# Fitting a nanobody to the loops of HMG-CoA reductase

A site made mostly of loops poses a mixed chemical problem. Its exposed backbone needs hydrogen-bond partners, its nonpolar side chains need cover, and its charges resist being taken out of water. The site studied here, on hydroxymethylglutaryl-CoA reductase from an Anaerolineae bacterium, had all three features, including a lysine directly beside a glutamate.

Target sequence: MSSTPVSILSKFYEQDSLHNTDDGFELVFRNRLAPTTLIGVGPLTIDGEQYSGEQVVIQLERPREGHSRPPTPIVRTAEQISDEKRVSFGVNVIARVAVSGPQLSPGPYRVALALRTKEVGDITVTADDEIVAEP

Starting nanobody (VHH): QVQLVESGGGLVQPGGSLRLSCAASGFTLSRALSSWVRQAPGEGFEWVSSIDPDGDINDGDSAKGRFTTSRDDAKNTLYLQMSNLQPEDTGVYYCATIFHDSSGIALLSWGQGTQVTVSS

The two are predicted to dock like this:
Amino acid sequence: MSSTPVSILSKFYEQDSLHNTDDGFELVFRNRLAPTTLIGVGPLTIDGEQYSGEQVVIQLERPREGHSRPPTPIVRTAEQISDEKRVSFGVNVIARVAVSGPQLSPGPYRVALALRTKEVGDITVTADDEIVAEP
Amino acid sequence: QVQLVESGGGLVQPGGSLRLSCAASGFTLSRALSSWVRQAPGEGFEWVSSIDPDGDINDGDSAKGRFTTSRDDAKNTLYLQMSNLQPEDTGVYYCATIFHDSSGIALLSWGQGTQVTVSS
């Protein structure tokens, strides 16, 4: 046992966050490691199907602290994030990713979100989640 | 093979100081995004500080004014100098890194941690 465990970045995915919405579906990521600068977002991949551009909306928000009103979330489409239009992604910031399109059938999914960061380049957050059938 | 080995933890009295080390092998720390993260008993993980490849340091609220993060590129080692330690600083301290392997895939590695205990 001479090596430290190494993994993909699944710990930055909020487990059980994948769910359908009226206009498609959404899922949630959280930055748990270090402040970063987003210079690109996408594609989002769900079991091999890719979503990008205007159909992907990223809402960056801080969790509520006590009774204080949280700051206004930053909302961008994946198309609007680039090296020329950078977006800060701080520690404990929640990235709520909403996709416009067909809803997902109940069942398990492999999700992956590609991110381009100034600090460490390209990263991908990969996790398994599911769409739960409604009672 | 990737290794992150934390050391330097121990038992100190309130107001004391410790220097934590994180020795890395299998990748180059100066090209990685690295953090110190801690976990108190029964608590979740708390980000303490980070250093990026450019050497830019960011400190969490728990670290400001008391802890100093640094990196020795020649030794491929990350440091956390802690001063004025208080009981609420008790916990396991981990170094965690995002780096790219030879194929360009971004990977995350955590060390096994080093225990810091501040008695009161």
């Amino acid at each position: 046992m001479s090596s430290t465990p190494v993994s993909i970045l699944s710990k930055f995915y909020e487990q059980d966050s994948l769910h359908n919405t009226d206009d498609g579906f959404e899922l949630v990521f959280r930055n748990r490691l270090a402040p970063t600068t987003l210079i690109g977002v996408g594609p989002l991949t769900i079991d091999g199907e890719q979503y990008s551009g205007e159909q992907v909306v990223i809402q960056l928000e801080r969790p509520r602290e006590g009774h204080s009103r949280p700051p206004t979330p930053i909302v961008r489409t994946a198309e609007q994030i680039s090296d020329e239009k950078r977006v800060s992604f701080g520690v404990n910031v929640i990235a709520r990713v909403a996709v416009s399109g067909p809803q997902l059938s109940p069942g398990p999914y492999r999700v992956a979100l590609a991110l381009r960061t100034k600090e460490v380049g390209d990263i991908t957050v990969t996790a398994d989640d599911e769409i739960v059938a409604e009672p | 093979q990737v290794q992150l080995v934390e050391s330097g933890g121990g038992l100190v009295q309130p107001g004391g100081s410790l220097r934590l080390s994180c020795a890395a092998s299998g990748f180059t720390l100066s090209r990685a995004l690295s953090s110190w993260v801690r976990q108190a008993p029964g608590e979740g993980f708390e980000w303490v500080s980070s250093i990026d490849p450019d050497g830019d340091i960011n400190d969490g609220d728990s670290a400001k004014g008391r802890f100093t993060t640094s990196r020795d590129d020649a030794k491929n080692t990350l440091y956390l100098q802690m001063s004025n330690l208080q009981p609420e600083d008790t916990g396991v301290y981990y170094c965690a890194t995002i780096f790219h392997d030879s194929s360009g895939i971004a990977l995350l590695s955590w060390g096994q941690g080093t225990q810091v205990t501040v008695s009161s």

All structures and changes in binding were predicted by computation, and none was checked by measurement. Each mutant carried one substitution and was compared with the baseline, the best design up to that point. Residues are numbered sequentially along each chain, without an antibody numbering scheme, and CDR1 to CDR3 are the nanobody's variable loops.

## CDR2 beside target Ala34 and Pro35

Changing asparagine 58 to threonine seemed, in the prediction, to weaken binding relative to the starting design. Either side chain rested against target Pro35, but binder Ser50 lost contact with target Ala34, and binder Leu107 with target Val6. Threonine branches close to the backbone and may have shifted how the nanobody sat.

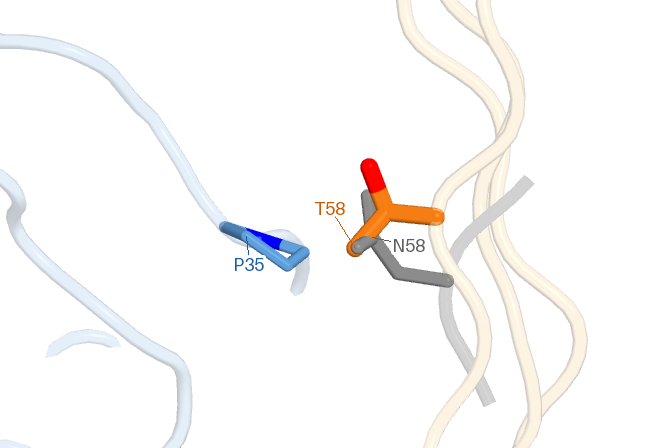
Asparagine 58 to threonine beside target Pro35, with the old side chain in gray, the new one in orange and the target in blue. Throughout, dashed lines are the polar contacts of just the one model drawn; the description keeps to bonds found in a majority of the models.

For serine 50 to leucine, predicted affinity was far lower than the baseline's. The serine had lain against target Ala34, and with leucine the nanobody could not be placed reliably. A lack of room is plausible, although there was no dependable structure to show it.

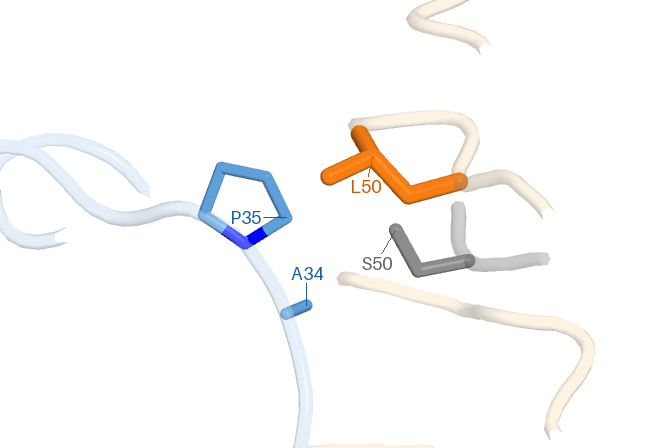
Serine 50 to leucine, with target Ala34 and Pro35.

## The target's N-terminal stretch and Glu119 loop

Next came serine 109 to alanine in CDR3, and the predicted call was enhanced binding. The serine had hydrogen-bonded to the backbone of target Pro5, whereas alanine only grazed target Thr4, Pro5 and Val6. However, binder Trp110 gained a backbone-to-backbone hydrogen bond with Pro5, and binder Leu107 reached target Ile8. Binder Val2 lost its backbone bond to Thr4, and binder Leu108 its packing against target Leu9. Removing the hydroxyl may have let the two backbones pair more favorably. This mutant became the baseline.

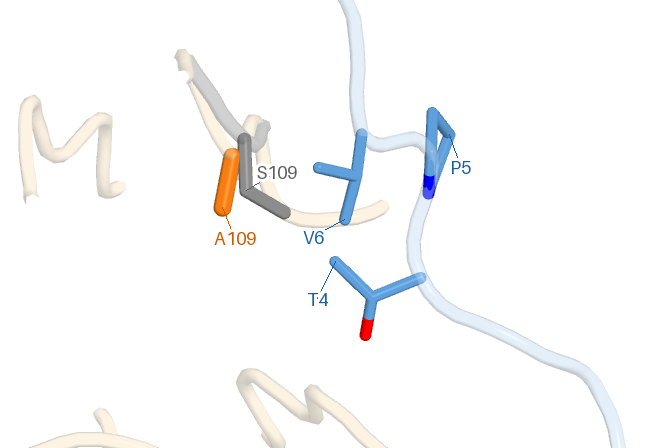
Serine 109 to alanine, with target Thr4, Pro5 and Val6.

The aspartate 52 to lysine mutant, in CDR2, showed reduced predicted binding. Aspartate had sat close to the like charge of target Glu119, so a charge reversal might have been expected to help. Yet lysine merely lay against the glutamate, without forming a salt bridge. The adjacent target Lys118 may have made a positive charge unwelcome.

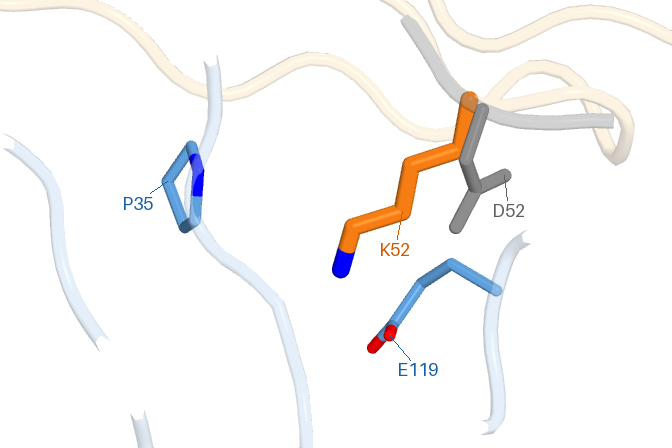
Aspartate 52 to lysine, with target Pro35 and Glu119.

If alanine 109 was changed to leucine, the nanobody was predicted to bind worse. Leucine made firmer contact with target Val6 than alanine had, but binder Phe99 lost its own contact with that valine. Binder Leu4 and Leu107 also stopped packing against target Thr4 and Ile8, respectively. The larger side chain apparently gained its contact at its neighbors' expense, and alanine stayed.

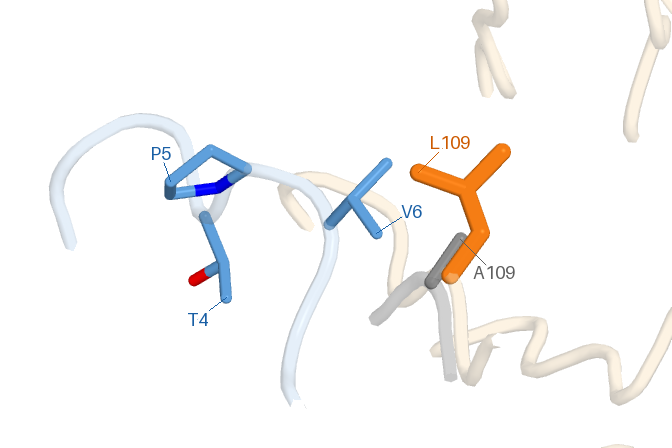
Alanine 109 to leucine, with target Thr4, Pro5 and Val6.

The phenylalanine 99 to methionine mutant appeared, by computation, to bind far less strongly than the baseline. This CDR3 ring had leaned on target Val6, while methionine found no stable contact. A flexible chain was probably a poor replacement for a broad, rigid ring, even though both are hydrophobic.

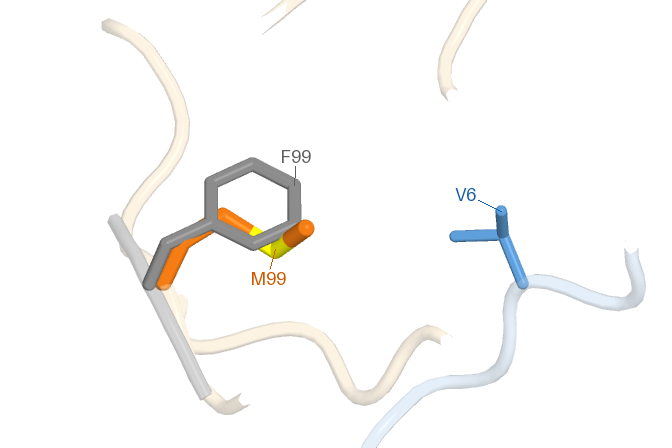
Phenylalanine 99 to methionine, with target Val6.

With glycine 55 to alanine, computed affinity was similar to the baseline's. Neither residue made lasting contact with the target from this CDR2 position, so the added methyl group presumably had little to act on. Glycine was retained.

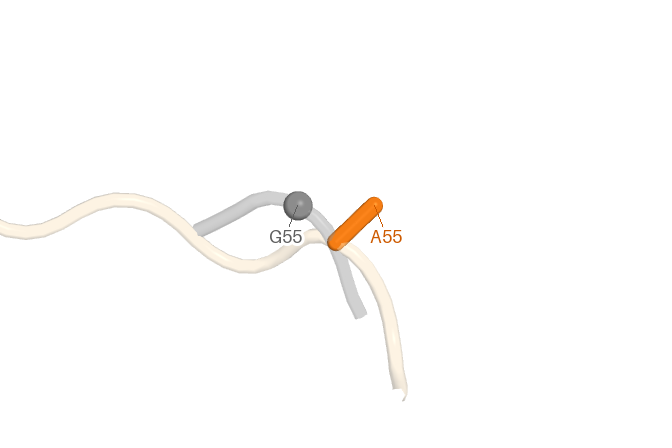
Glycine 55 to alanine, with no target residue close enough to draw.

For proline 53 to histidine, also in CDR2, the prediction was stronger binding. Proline had simply rested against target Glu119. Histidine kept that contact, reached target Val120, hydrogen-bonded to the backbone of target Lys118 and made a backbone-to-backbone bond with Glu119. Binder Asp52 also gained a salt bridge to Lys118.

Proline has neither a backbone NH nor a polar side chain. Histidine supplies both, which probably suited the exposed peptide groups of this loop. His53 joined Ala109 in the baseline.

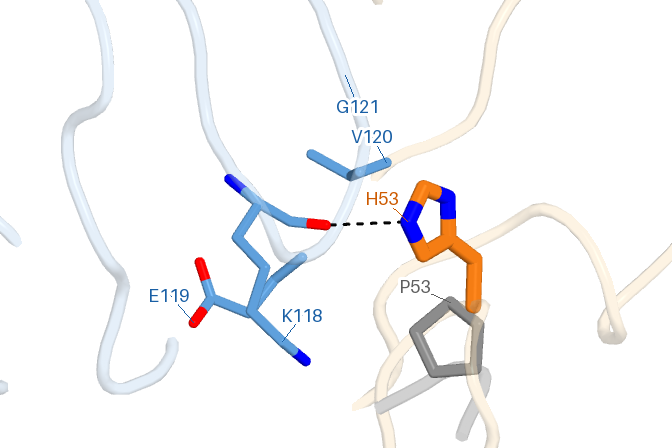
Proline 53 to histidine, with target Lys118, Glu119, Val120 and Gly121.

## CDR3 between target Val6 and Asp122

The leucine 107 to serine mutant showed weaker modelled binding. Leucine had covered target Val6 and Ile8, while serine only brushed target Val6, Ser7 and Leu9. Binder Leu108 gained a backbone bond with Val6, but binder Leu4 lost its hydrogen bond and packing with target Thr4, and binder Val2 moved from Val6 to target Pro5. The new bond apparently could not repay these losses.

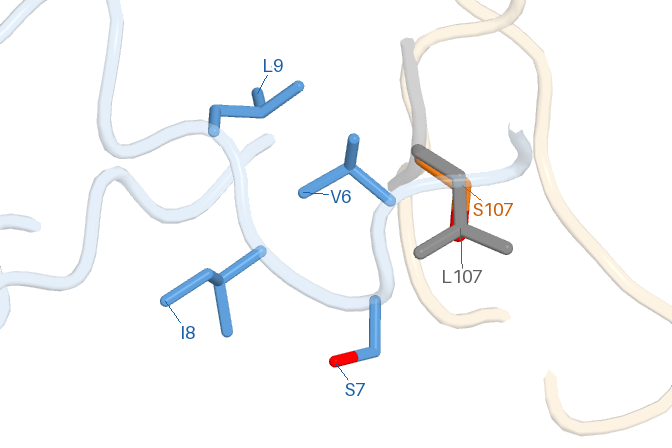
Leucine 107 to serine, with target Val6, Ser7, Ile8 and Leu9.

When histidine 100 was changed to methionine, the nanobody was expected to bind far worse. Histidine had pressed against target Val120 and hydrogen-bonded to the backbone of target Asp122, and methionine scarcely reached either. Among other shifts, binder Asp52 lost its salt bridge and binder Asp61 approached the like charge of target Glu65. New hydrogen bonds from binder Trp47 and His53 to the target backbone did not compensate. The position seemed to need a ring able both to pack and to hydrogen-bond.

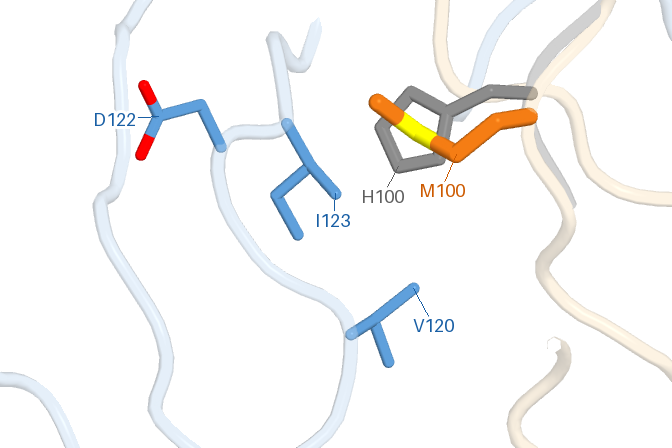
Histidine 100 to methionine, with target Val120, Asp122 and Ile123.

Changing alanine 109 to tryptophan seemed to weaken predicted binding greatly. Where alanine had made only light contact, the indole lay across target Ser3, Thr4 and Pro5. Binder Leu108 gained contact with target Ile8, but binder Val2, Phe99 and Leu107 all came away from target Val6. As with leucine, bulk here appeared to disrupt the surrounding packing.

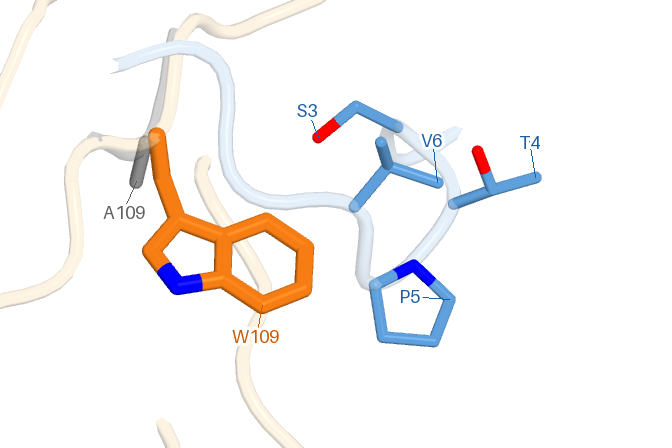
Alanine 109 to tryptophan, with target Ser3, Thr4, Pro5 and Val6.

For leucine 107 to glycine, modelled affinity was far below the baseline's. The packing against target Val6 and Ile8 gave way to faint contact with target Ser7 and Leu9. Binder Trp110 lost its backbone bond to target Pro5, and binder Asp52 and Asp54 lost their salt bridges to target Lys118. Together with the serine mutant, this suggested that leucine anchored CDR3, with glycine's flexibility perhaps adding to the cost.

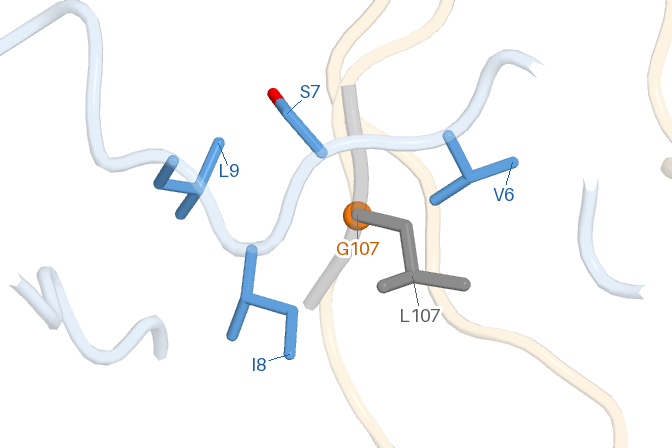
Leucine 107 to glycine, with target Val6, Ser7, Ile8 and Leu9.

## Around target Lys118 and the nonpolar surfaces

The predicted call on aspartate 52 to threonine was reduced binding. Threonine still touched target Glu119 and removed the like-charge pairing, but it could not form a salt bridge with target Lys118, and binder Asp54 lost its bridge too. Since lysine had also fared worse, aspartate seemed to be worth more to this loop than its repulsion cost.

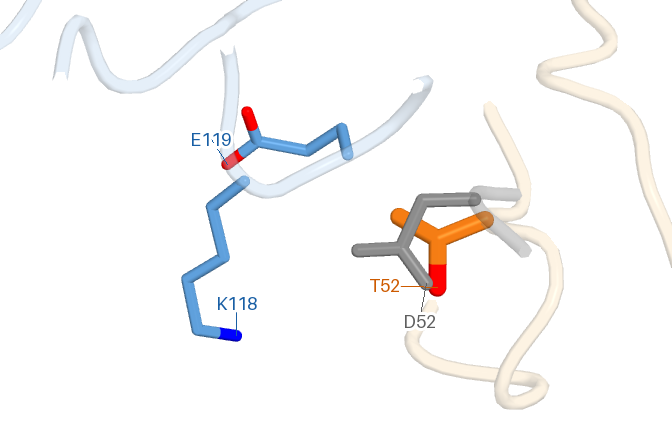
Aspartate 52 to threonine, with target Lys118 and Glu119.

The isoleucine 98 to tryptophan mutant showed greatly reduced binding in the prediction. This CDR3 isoleucine had nestled among target Phe12, Leu33 and Val120, three nonpolar residues far apart in sequence. No trustworthy arrangement of the complex emerged with tryptophan, which was probably too large for the space.

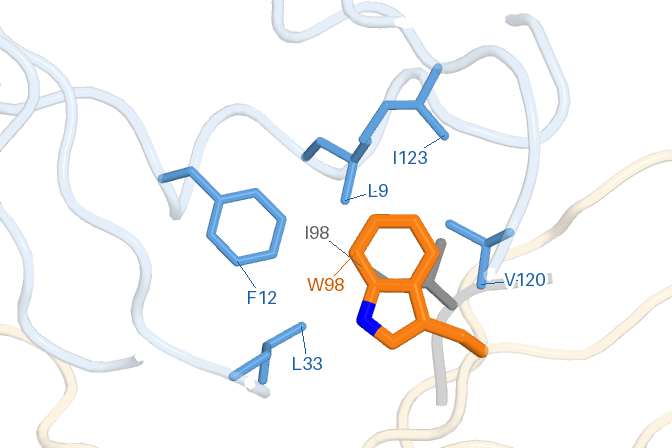
Isoleucine 98 to tryptophan, with target Leu9, Phe12, Leu33, Val120 and Ile123.

If serine 35 in CDR1 was changed to arginine, computed binding became far worse. The serine had sat against target Leu33 and hydrogen-bonded to its backbone. The mutant's placement was uncertain, but a long, charged side chain would plausibly struggle so close to a nonpolar residue.

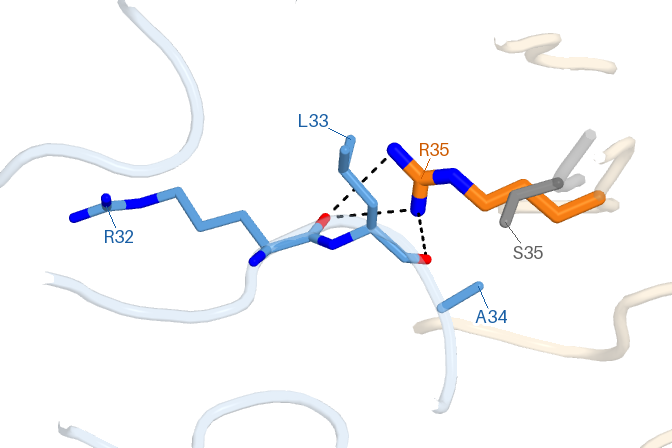
Serine 35 to arginine, with target Arg32, Leu33 and Ala34.

The alanine 106 to leucine mutant, in CDR3, appeared in the modelling to bind far less strongly. Alanine had fitted against target Ile123, whereas leucine left the complex without a well-defined geometry. The available space may have held little more than a methyl group.

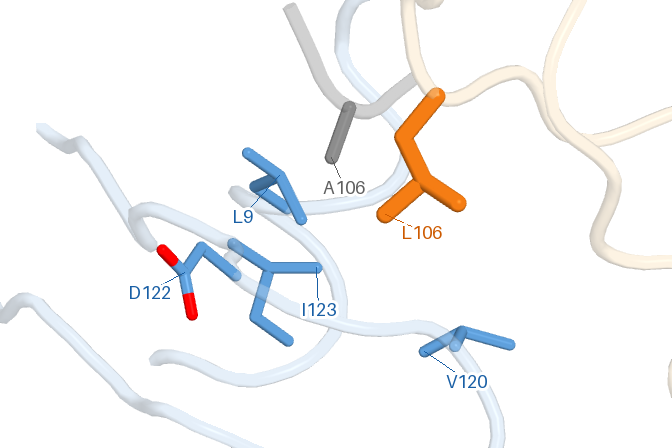
Alanine 106 to leucine, with target Leu9, Val120, Asp122 and Ile123.

For aspartate 56 to glutamine in CDR2, predicted affinity was about the same, and the baseline stood. Aspartate had formed a salt bridge with target Lys118, while glutamine had no persistent contact, and binder Asp52 lost its bridge as well. Surface salt bridges often contribute little because water competes for the charges. The result also cautioned against explaining the position 52 mutants by that residue's bridge alone.

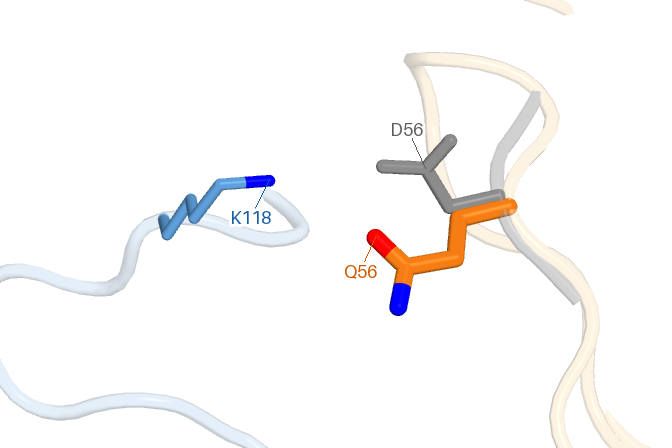
Aspartate 56 to glutamine, with target Lys118.

On phenylalanine 99 to tyrosine, the predicted call was no appreciable change in binding. Both rings lay against target Val6. Set beside the methionine mutant, this suggested that the aromatic ring mattered and the hydroxyl was merely tolerated. Phenylalanine was kept.

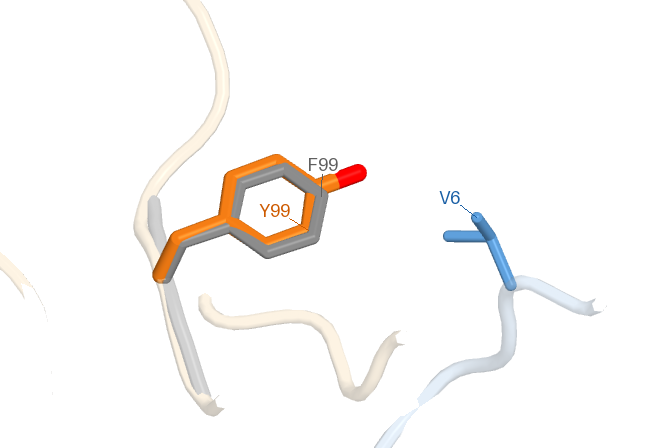
Phenylalanine 99 to tyrosine, with target Val6.

## The whole interface

The best design carried serine 109 to alanine and proline 53 to histidine. It was predicted to bind better than the starting nanobody, and its interface was modelled with confidence.

Final sequence: QVQLVESGGGLVQPGGSLRLSCAASGFTLSRALSSWVRQAPGEGFEWVSSIDHDGDINDGDSAKGRFTTSRDDAKNTLYLQMSNLQPEDTGVYYCATIFHDSSGIALLAWGQGTQVTVSS

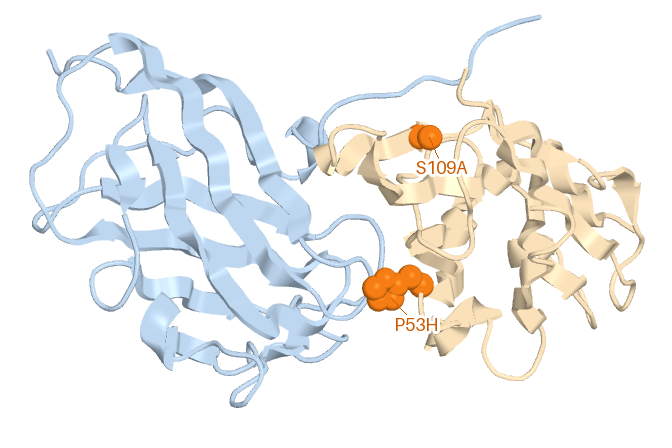
The final complex, with the target in pale blue, the binder in pale orange and the substituted side chains, His53 and Ala109, as orange spheres.

The predictions favored a binder that hydrogen-bonded to the target's exposed backbone, through His53, His100 and Ser35 and through the main chain of Leu4, Leu108 and Trp110. They also favored closely fitted nonpolar contacts: Ile98 among target Phe12, Leu33 and Val120, an aromatic ring at position 99 against target Val6, and Leu107 across target Val6 and Ile8. Aspartate was the preferred residue among those tried at binder position 52, while positions 55 and 56 tolerated their substitutions.

The changes to avoid, by the same predictions, were trimming binder Leu107, replacing the rings at 99 or 100 with a flexible chain, and adding bulk where the chains lay close. Those positions favored small side chains: serine at binder positions 35 and 50, and alanine at 106 and 109.